Interviewer: The target is a DUF5071 domain-containing protein from Burkholderiales: MTPLLPKNSNDVAAAQHLVELGYPAVEPVLKSLFQWLETSGSPVEMVMRRFFAELGAPALDLVRDALTVKIKPVRKHALLRFVLPFWPRSLIAELEQELMALVHGTDVYGLDIHALSLLMRNQVGHAGELESWYRFKTQRLEEHLEALRAIPSSA

The starting minibinder is: MTEEEKRERRREARELFPLTMARLRADRAKLKAGIRKSGSPTAPKSLKGADELFDELEREAREALREALR

The predicted pose of the binder on its target:
């Protein structure tokens, strides 16, 4: 029996076949399918985004681990923007600690902003604490925007 | 860049750096005050996160000064 895993980031047929098999049938390869979320919007990743967005709870531990490690910010970005927004509040609440850790940082991918958005939109965490972080992050971005607007432009 | 332009850049950096650091101190205090006022049971962890973030921002400001003075 040959595994039907995608051979590369363009192997949509294999990816779609595994999605059609679905959970729990794909449980043995779920970690392997999760790895494609770091391929910067490849055709296979597009299929996997939808799959994990619909899957929810079976992927919770994979997502928690991915948000916790210090590497692979592209995968974190994909999770925060294209997977987690479709999860119910009860699952987002299970990730409160990991999302708050992202809020405490800053990075070129805006992981802190996406994490804060998930927490506030789902009403997960302490509202007053989140408001304080929201005001700070907003003020900082406004300062950067003002700096850009001060650049002379001829167009 | 001319030597005159380099001297002006250095002067501006020396003038602006203490203002930048004062602003960072004020922003840190404001954020931490908001977190404390919230009464959150997770405030201690959030306060530590705020301090770590501002320590990094201050480190970046000092590095930017060093580059501007070259």

Designer: However plausible they seem, all the structures and binding effects here are computed, not measured.

Interviewer: In the binder's second helix, Ser46 hydrogen-bonds to the target's Glu129 and Trp133, while Gly49 grazes target His104 and Trp133. Would p.Ser46Trp/p.Gly49Tyr strengthen binding?

Designer: No, predicted binding weakens sharply, and the model finds no reliable complex. Two large rings probably cannot fit where such small residues sat, and tryptophan gives up the serine's hydroxyl. The starting design remains the parent sequence.

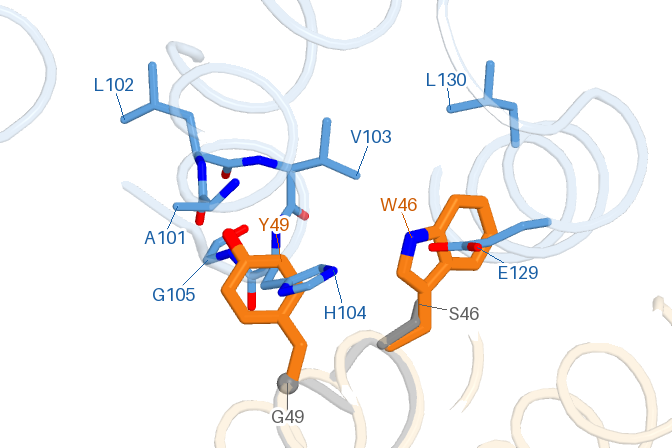
The p.Ser46Trp/p.Gly49Tyr mutant overlaid on the parent's pose near target His104 and Glu129, with old side chains gray, new ones orange and target residues blue. These views use one predicted model apiece and draw its polar contacts as dashes; the text counts only contacts that most of the models share.

Interviewer: The binder's loop residue Ser40 touches target His126 and hydrogen-bonds to Glu129, and its Ala50 rests on Trp133. Is the effect of p.Ser40Glu/p.Ala50Met positive, negative or null?

Designer: Strongly negative in the prediction, with no dependable placement. Glutamate would bring negative charge beside Glu129, and methionine may crowd Trp133. Either could be responsible.

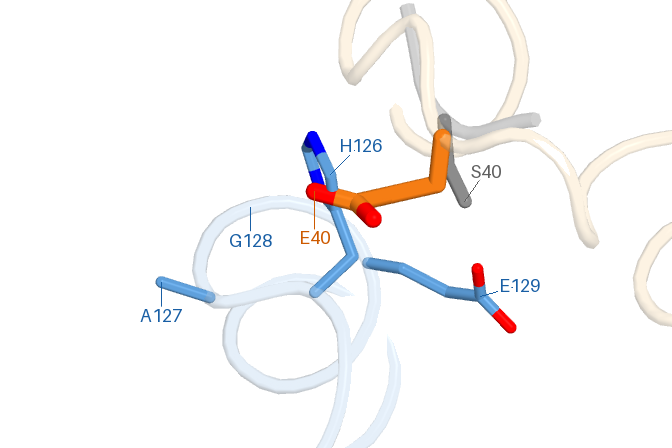
The p.Ser40Glu swap overlaid on the parent's pose, beside target His126 and Glu129.

Interviewer: Pro41, in the binder's loop, only brushes target His126, and Gly49 lies at the edge of His104 and Trp133. Good or bad for binding: p.Pro41Phe/p.Gly49Asn?

Designer: Very bad, as modelled, and the binding arrangement becomes uncertain. Light contact need not mean spare room: proline may shape the loop, and glycine may let the helix approach closely.

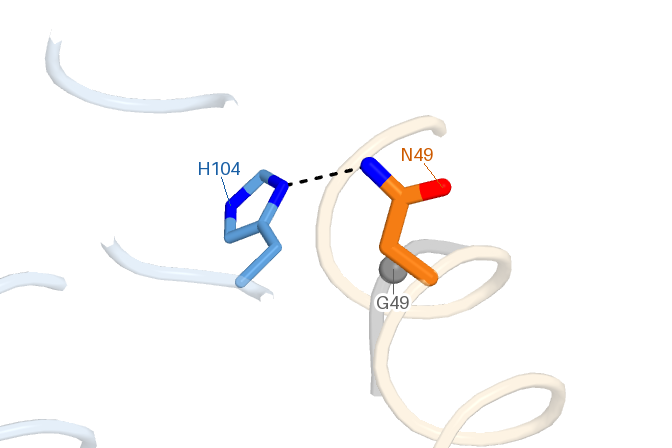
The p.Gly49Asn swap near target His104.

Interviewer: Binder Ser40 bonds to target Glu129, which Ala43 in the second helix just reaches. How would binding shift with p.Ser40Asn/p.Ala43Lys?

Designer: It is predicted to weaken greatly, with no convincing complex. Lysine near a glutamate looks attractive, so perhaps asparagine is too large for position 40, though the swaps aren't separated.

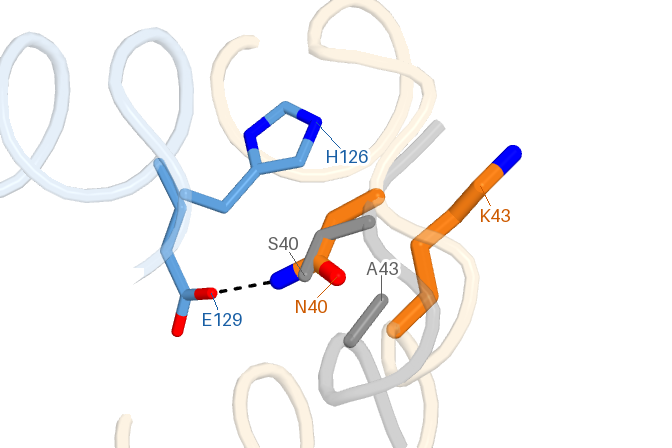
The p.Ser40Asn/p.Ala43Lys swaps beside target His126 and Glu129.

Interviewer: Lys30, in the binder's first helix, skims target Gln139. In its second, Gly49 skims His104 and Trp133, and Leu53 lies against Thr106 and Phe136. Does p.Lys30Gly/p.Gly49Ala/p.Leu53Ala improve affinity?

Designer: No, expected affinity drops steeply, and the binder has no clear position. Shortening Leu53 probably removes nonpolar contact, glycine can loosen a helix, and even a methyl may be too much at 49.

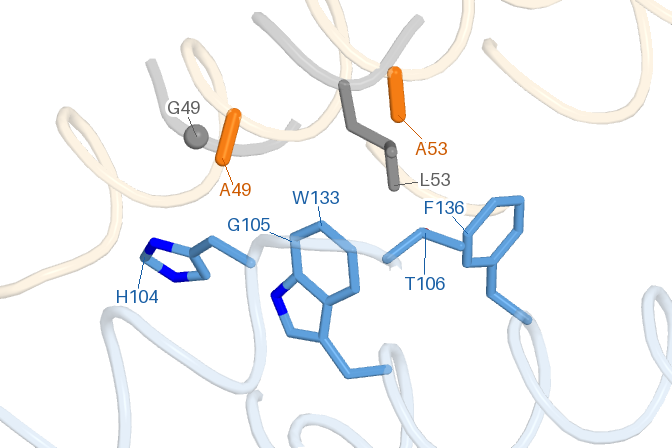
The p.Leu53Ala and p.Gly49Ala swaps near target His104, Thr106, Trp133 and Phe136.

Interviewer: Binder Ser38, ending the first helix, touches target Gly128 and has a backbone hydrogen bond with His126. Its Thr42 bonds to Glu129, and Lys45 brushes Gln97 and His104. Should I expect p.Ser38Leu/p.Thr42Ile/p.Lys45Gln to leave binding intact or change it?

Designer: Change it, much for the worse, by the prediction, which settles on no trustworthy structure. Two hydroxyls become greasy groups, and isoleucine cannot keep the side-chain bond to Glu129. That may leave the acid poorly partnered.

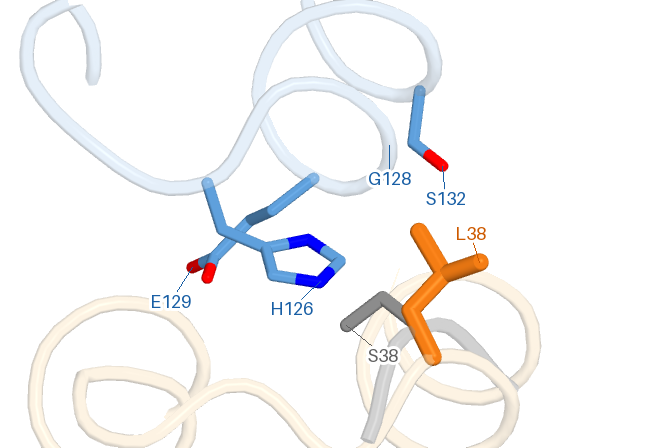
The p.Ser38Leu swap near target His126, Gly128, Glu129 and Ser132.

Interviewer: Along the binder's second helix, Leu53 and Phe54 both meet target Phe136, and Leu57 leans on Arg140. Would p.Leu53Glu/p.Phe54Tyr/p.Leu57Tyr make binding stronger?

Designer: No, computed binding is far weaker, with no credible docking. I suspect the charge at 53, since burying a carboxylate against an aromatic ring is costly, but this mutant cannot judge each swap alone.

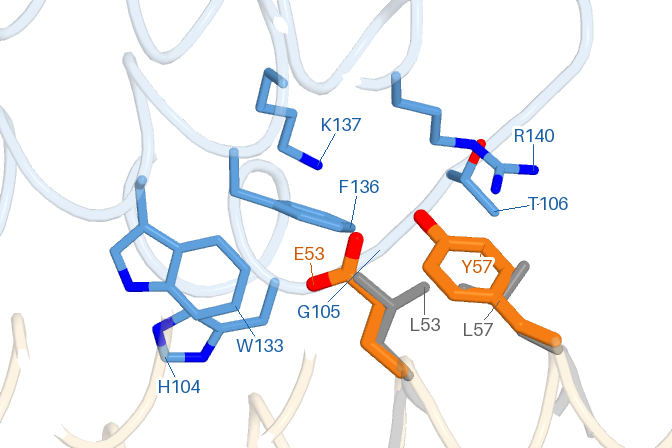
The p.Leu53Glu and p.Leu57Tyr swaps overlaid on the parent's pose, near target Thr106, Phe136 and Arg140.

Interviewer: On the binder's first helix, Asp27 hydrogen-bonds to target Gln139 and sits near Glu143, while Lys30 hardly reaches Gln139. Is p.Asp27Gln/p.Lys30Glu positive, negative or null for affinity?

Designer: Positive, in the prediction. Gln27 lies against Phe136 and hydrogen-bonds to Glu143, and Glu30 takes over the bond to Gln139. Replacing an acid with an amide probably turns repulsion from Glu143 into attraction, though the swaps share the credit. This becomes the parent sequence.

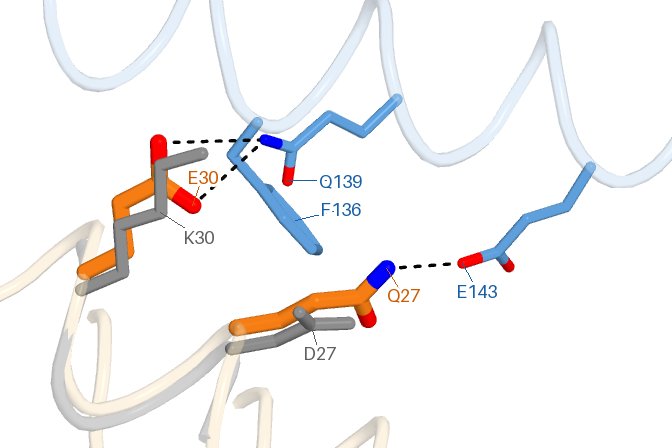
The p.Asp27Gln/p.Lys30Glu swaps with target Phe136, Gln139 and Glu143.

Interviewer: Binder Leu19, in the first helix, has no steady target contact. Ser40 still touches His126 and bonds to Glu129, and Leu57 now only grazes Phe136 and Arg140. Good or bad: p.Leu19Lys/p.Ser40Ala/p.Leu57Tyr?

Designer: Good, as predicted, and all three carry forward. Tyr57 settles against Phe136 and Arg140 and hydrogen-bonds to the arginine, so its longer reach plausibly helps. Ala40 loses the hydrogen bond but still touches His126 and Glu129, suggesting small size matters more there than a hydroxyl. Binder Ser38 gains contact with Glu129, and Lys19 stays off the target.

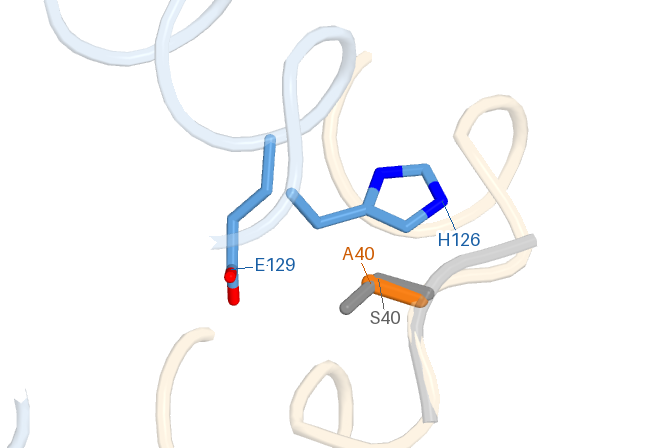
The p.Ser40Ala swap beside target His126 and Glu129.

Interviewer: In the binder's second helix, Lys45 brushes target Gln97 and His104, and Glu56 brushes Thr106. How would binding shift with p.Lys45Val/p.Glu56Leu?

Designer: It would probably not shift, according to the model. Val45 just reaches His104, and Leu56 just reaches Thr106. Both seem too peripheral for nonpolar groups to bury much surface. The parent sequence stays.

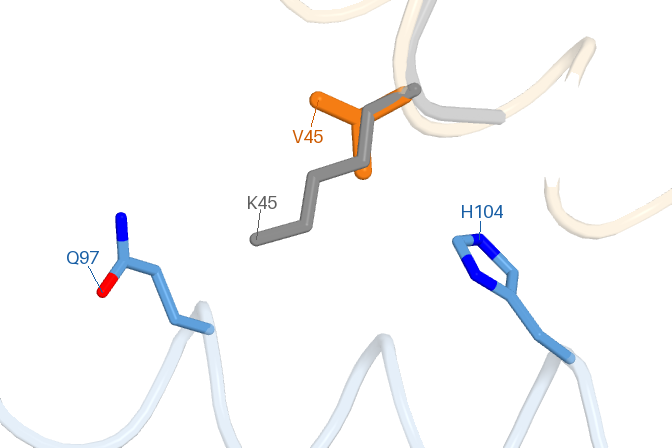
The p.Lys45Val swap near target Gln97 and His104.

Interviewer: Ala29, in the binder's first helix, makes no lasting target contact, while Thr42 hydrogen-bonds to target Glu129. Does p.Ala29Ser/p.Thr42Arg improve affinity?

Designer: No, predicted affinity falls a long way. Ser29 stays off the target, and Arg42 only skims Glu96, Gln97 and Glu129, losing the hydrogen bond. Binder Gln27 also leaves Phe136, although Ser38 regains its backbone bond with His126. Arginine has the complementary charge but is probably too long to stand in for threonine.

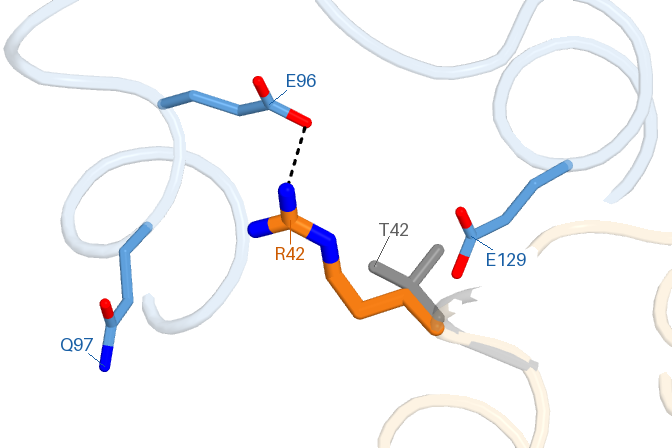
The p.Thr42Arg swap near target Glu96, Gln97 and Glu129.

Interviewer: Ile35, on the binder's first helix, rests against target Trp133, and Glu56 barely meets Thr106. Would p.Ile35Asn/p.Glu56Asn leave binding intact or change it?

Designer: The prediction changes it greatly for the worse, giving no reliable bound structure. Position 56 has already tolerated leucine, so the likelier cause is a polar amide replacing the hydrocarbon that covers Trp133.

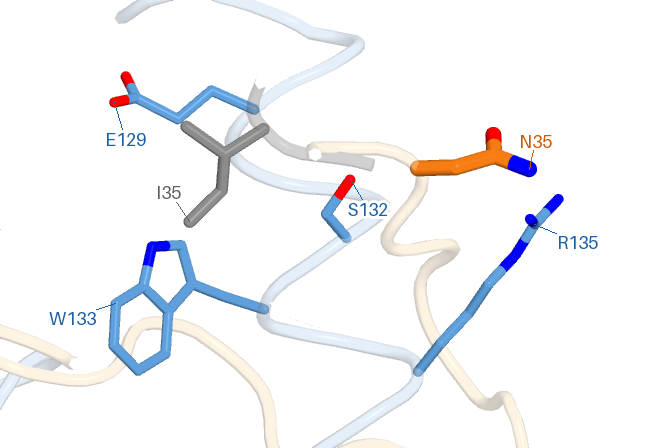
The p.Ile35Asn swap overlaid on the parent's pose, near target Ser132 and Trp133.

Interviewer: Binder Leu31, also in the first helix, nestles among target Ser132, Trp133 and Phe136. Lys45 is on the fringe by Gln97 and His104. Would p.Leu31Trp/p.Lys45Gln strengthen binding?

Designer: No, modelled binding weakens severely, and the placement is uncertain. Tryptophan probably overfills a space that leucine suits. Position 45 has accepted valine, which makes it the lesser suspect, though glutamine there isn't cleared.

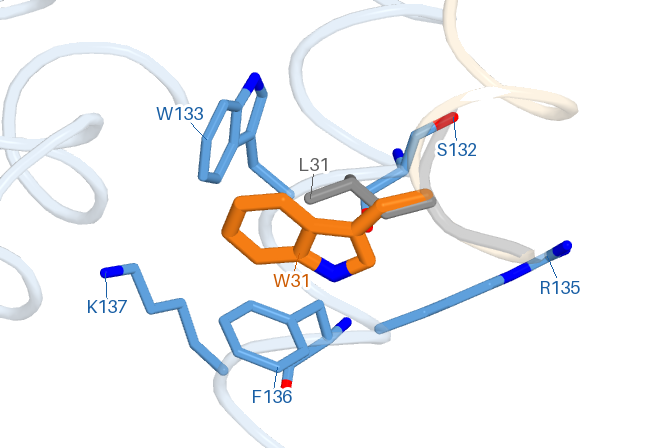
The p.Leu31Trp swap overlaid on the parent's pose, near target Ser132, Trp133 and Phe136.

Interviewer: Glu12, in the binder's first helix, has no steady contact with the target, and Phe54 presses on target Phe136. Is p.Glu12Arg/p.Phe54Val positive, negative or null?

Designer: Positive, as computed, making this the parent sequence. Val54 still meets Phe136, and binder Gln27 adds contact with Gln139 and a hydrogen bond to Arg140. A smaller residue at 54 may let the helices seat better. Arg12 stays off the target, so the contacts don't explain any part it plays.

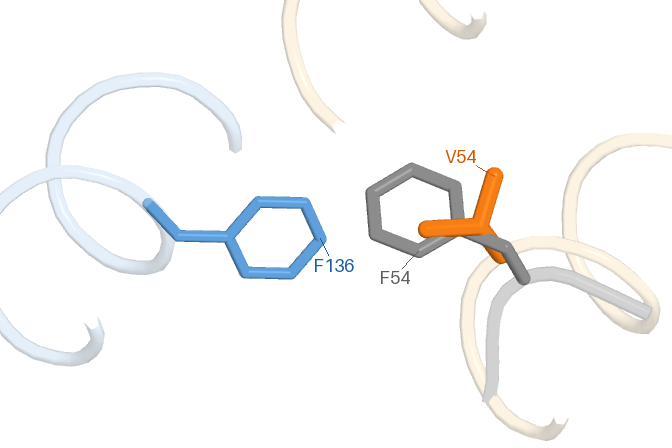
The p.Phe54Val swap beside target Phe136.

Interviewer: Gly34, in the binder's first helix, grazes target Gly128 and Ser132. Thr42 touches His126 and bonds to Glu129, and Leu53 covers Gly105, Thr106 and Phe136. Good or bad: p.Gly34Ala/p.Thr42Ile/p.Leu53Ile?

Designer: Very bad in the prediction, with no well-defined complex. The swaps look modest, but one adds a methyl near the target's helix, one removes a bonding hydroxyl, and one moves a branch closer to the backbone. Any could spoil a close fit.

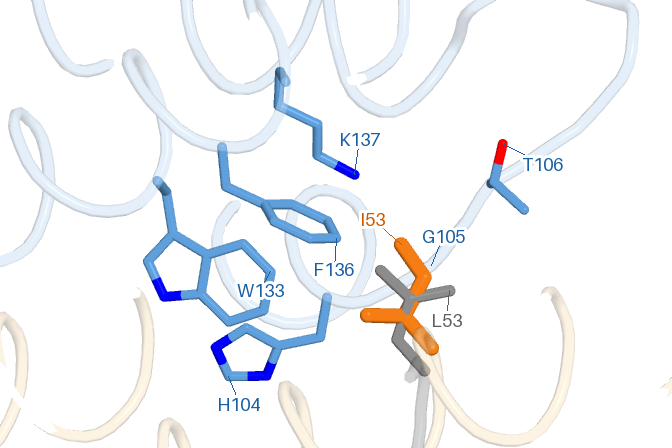
The p.Leu53Ile swap near target Gly105, Thr106 and Phe136.

Interviewer: Binder Pro41 now rests on target His126, Ala50 on Trp133, and Tyr57 on Thr106, Phe136 and Arg140. How would binding shift with p.Pro41Glu/p.Ala50Val/p.Tyr57Val?

Designer: It is expected to weaken greatly. Glu41 has no steady contact, Val57 hardly reaches Arg140, and Val50 stays on Trp133. Binder Ala40 and Ser46 stop nestling against Glu129, though Ser38 recovers its backbone bond with His126. Lost coverage at both ends of the second helix probably contributes, and valine's bulk at 50 may too.

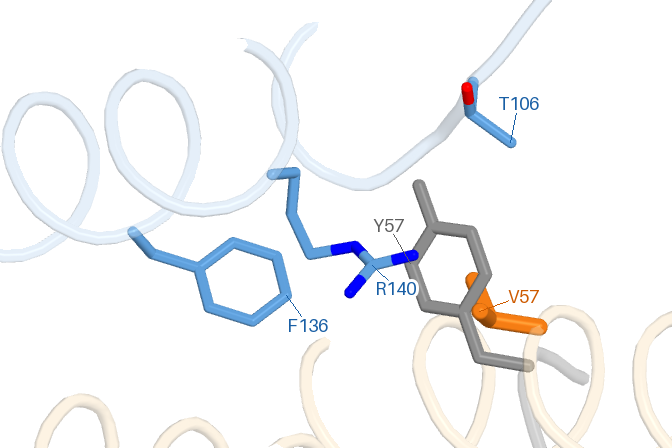
The p.Tyr57Val swap near target Thr106, Phe136 and Arg140.

Interviewer: Binder Thr42 touches target His126 and bonds to Glu129, while Leu65, far along the second helix, has no steady target contact. Does p.Thr42Arg/p.Leu65Tyr improve affinity?

Designer: No, predicted affinity drops. Arg42 forms a salt bridge with Glu96 but abandons His126 and Glu129. Binder Pro41 also leaves His126, while Ser38 regains its backbone bond there, and Tyr65 stays off the target. The new bridge apparently cannot repay the loss of threonine's close contacts.

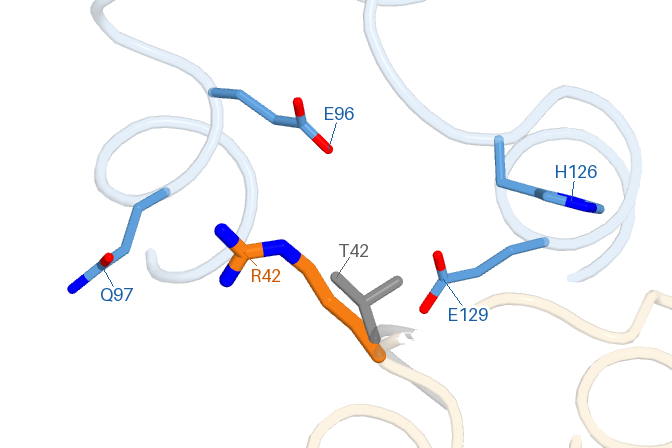
The p.Thr42Arg swap with target Glu96, Gln97, His126 and Glu129.

Interviewer: Which design comes out best overall?

Designer: The current parent sequence, carrying p.Glu12Arg/p.Leu19Lys/p.Asp27Gln/p.Lys30Glu/p.Ser40Ala/p.Phe54Val/p.Leu57Tyr. It is predicted to bind far better than the start, with a confidently modelled interface: MTEEEKRERRRRARELFPKTMARLRAQRAELKAGIRKSGAPTAPKSLKGADELVDEYEREAREALREALR

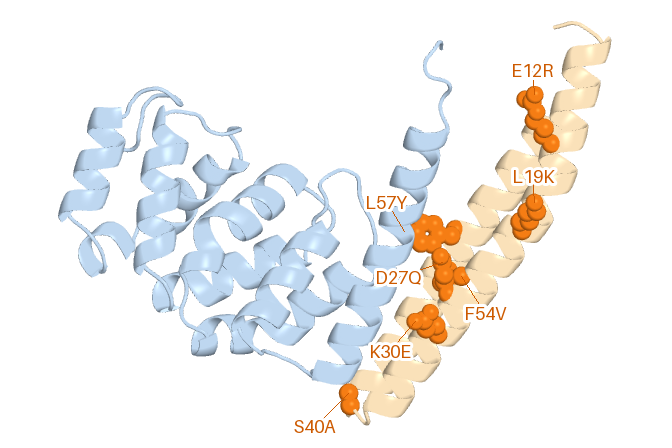
The whole final complex, with the target pale blue, the binder pale orange and side chains that differ from the start as orange spheres.

Interviewer: What does this target want from a binder?

Designer: The predictions favor a fitted nonpolar cover over target Trp133 and Phe136, supplied by binder Leu31, Ile35, Ala50, Leu53 and Val54, with Tyr57 reaching across to Thr106 and Arg140.

Around target His126 and Glu129, they favor compact binder residues: Ser38, Ala40 and Pro41, plus the hydroxyls of Thr42 and Ser46, which both bond to Glu129. Ser46 also bonds to His104 and Trp133.

At the other end, they favor matched polar partners. Binder Gln27 hydrogen-bonds to target Arg140 and Glu143, Glu30 pairs with Arg135 and Gln139, and Arg23 forms salt bridges with Glu143 and Glu146.

They disfavor acids beside target Glu129 or Glu143, polar groups at binder positions 35 and 53, extra bulk at 31, 34, 40, 46, 49 or 50, and replacing Thr42 with isoleucine or arginine. Every mutant combines swaps, so each of these single-position lessons is an inference.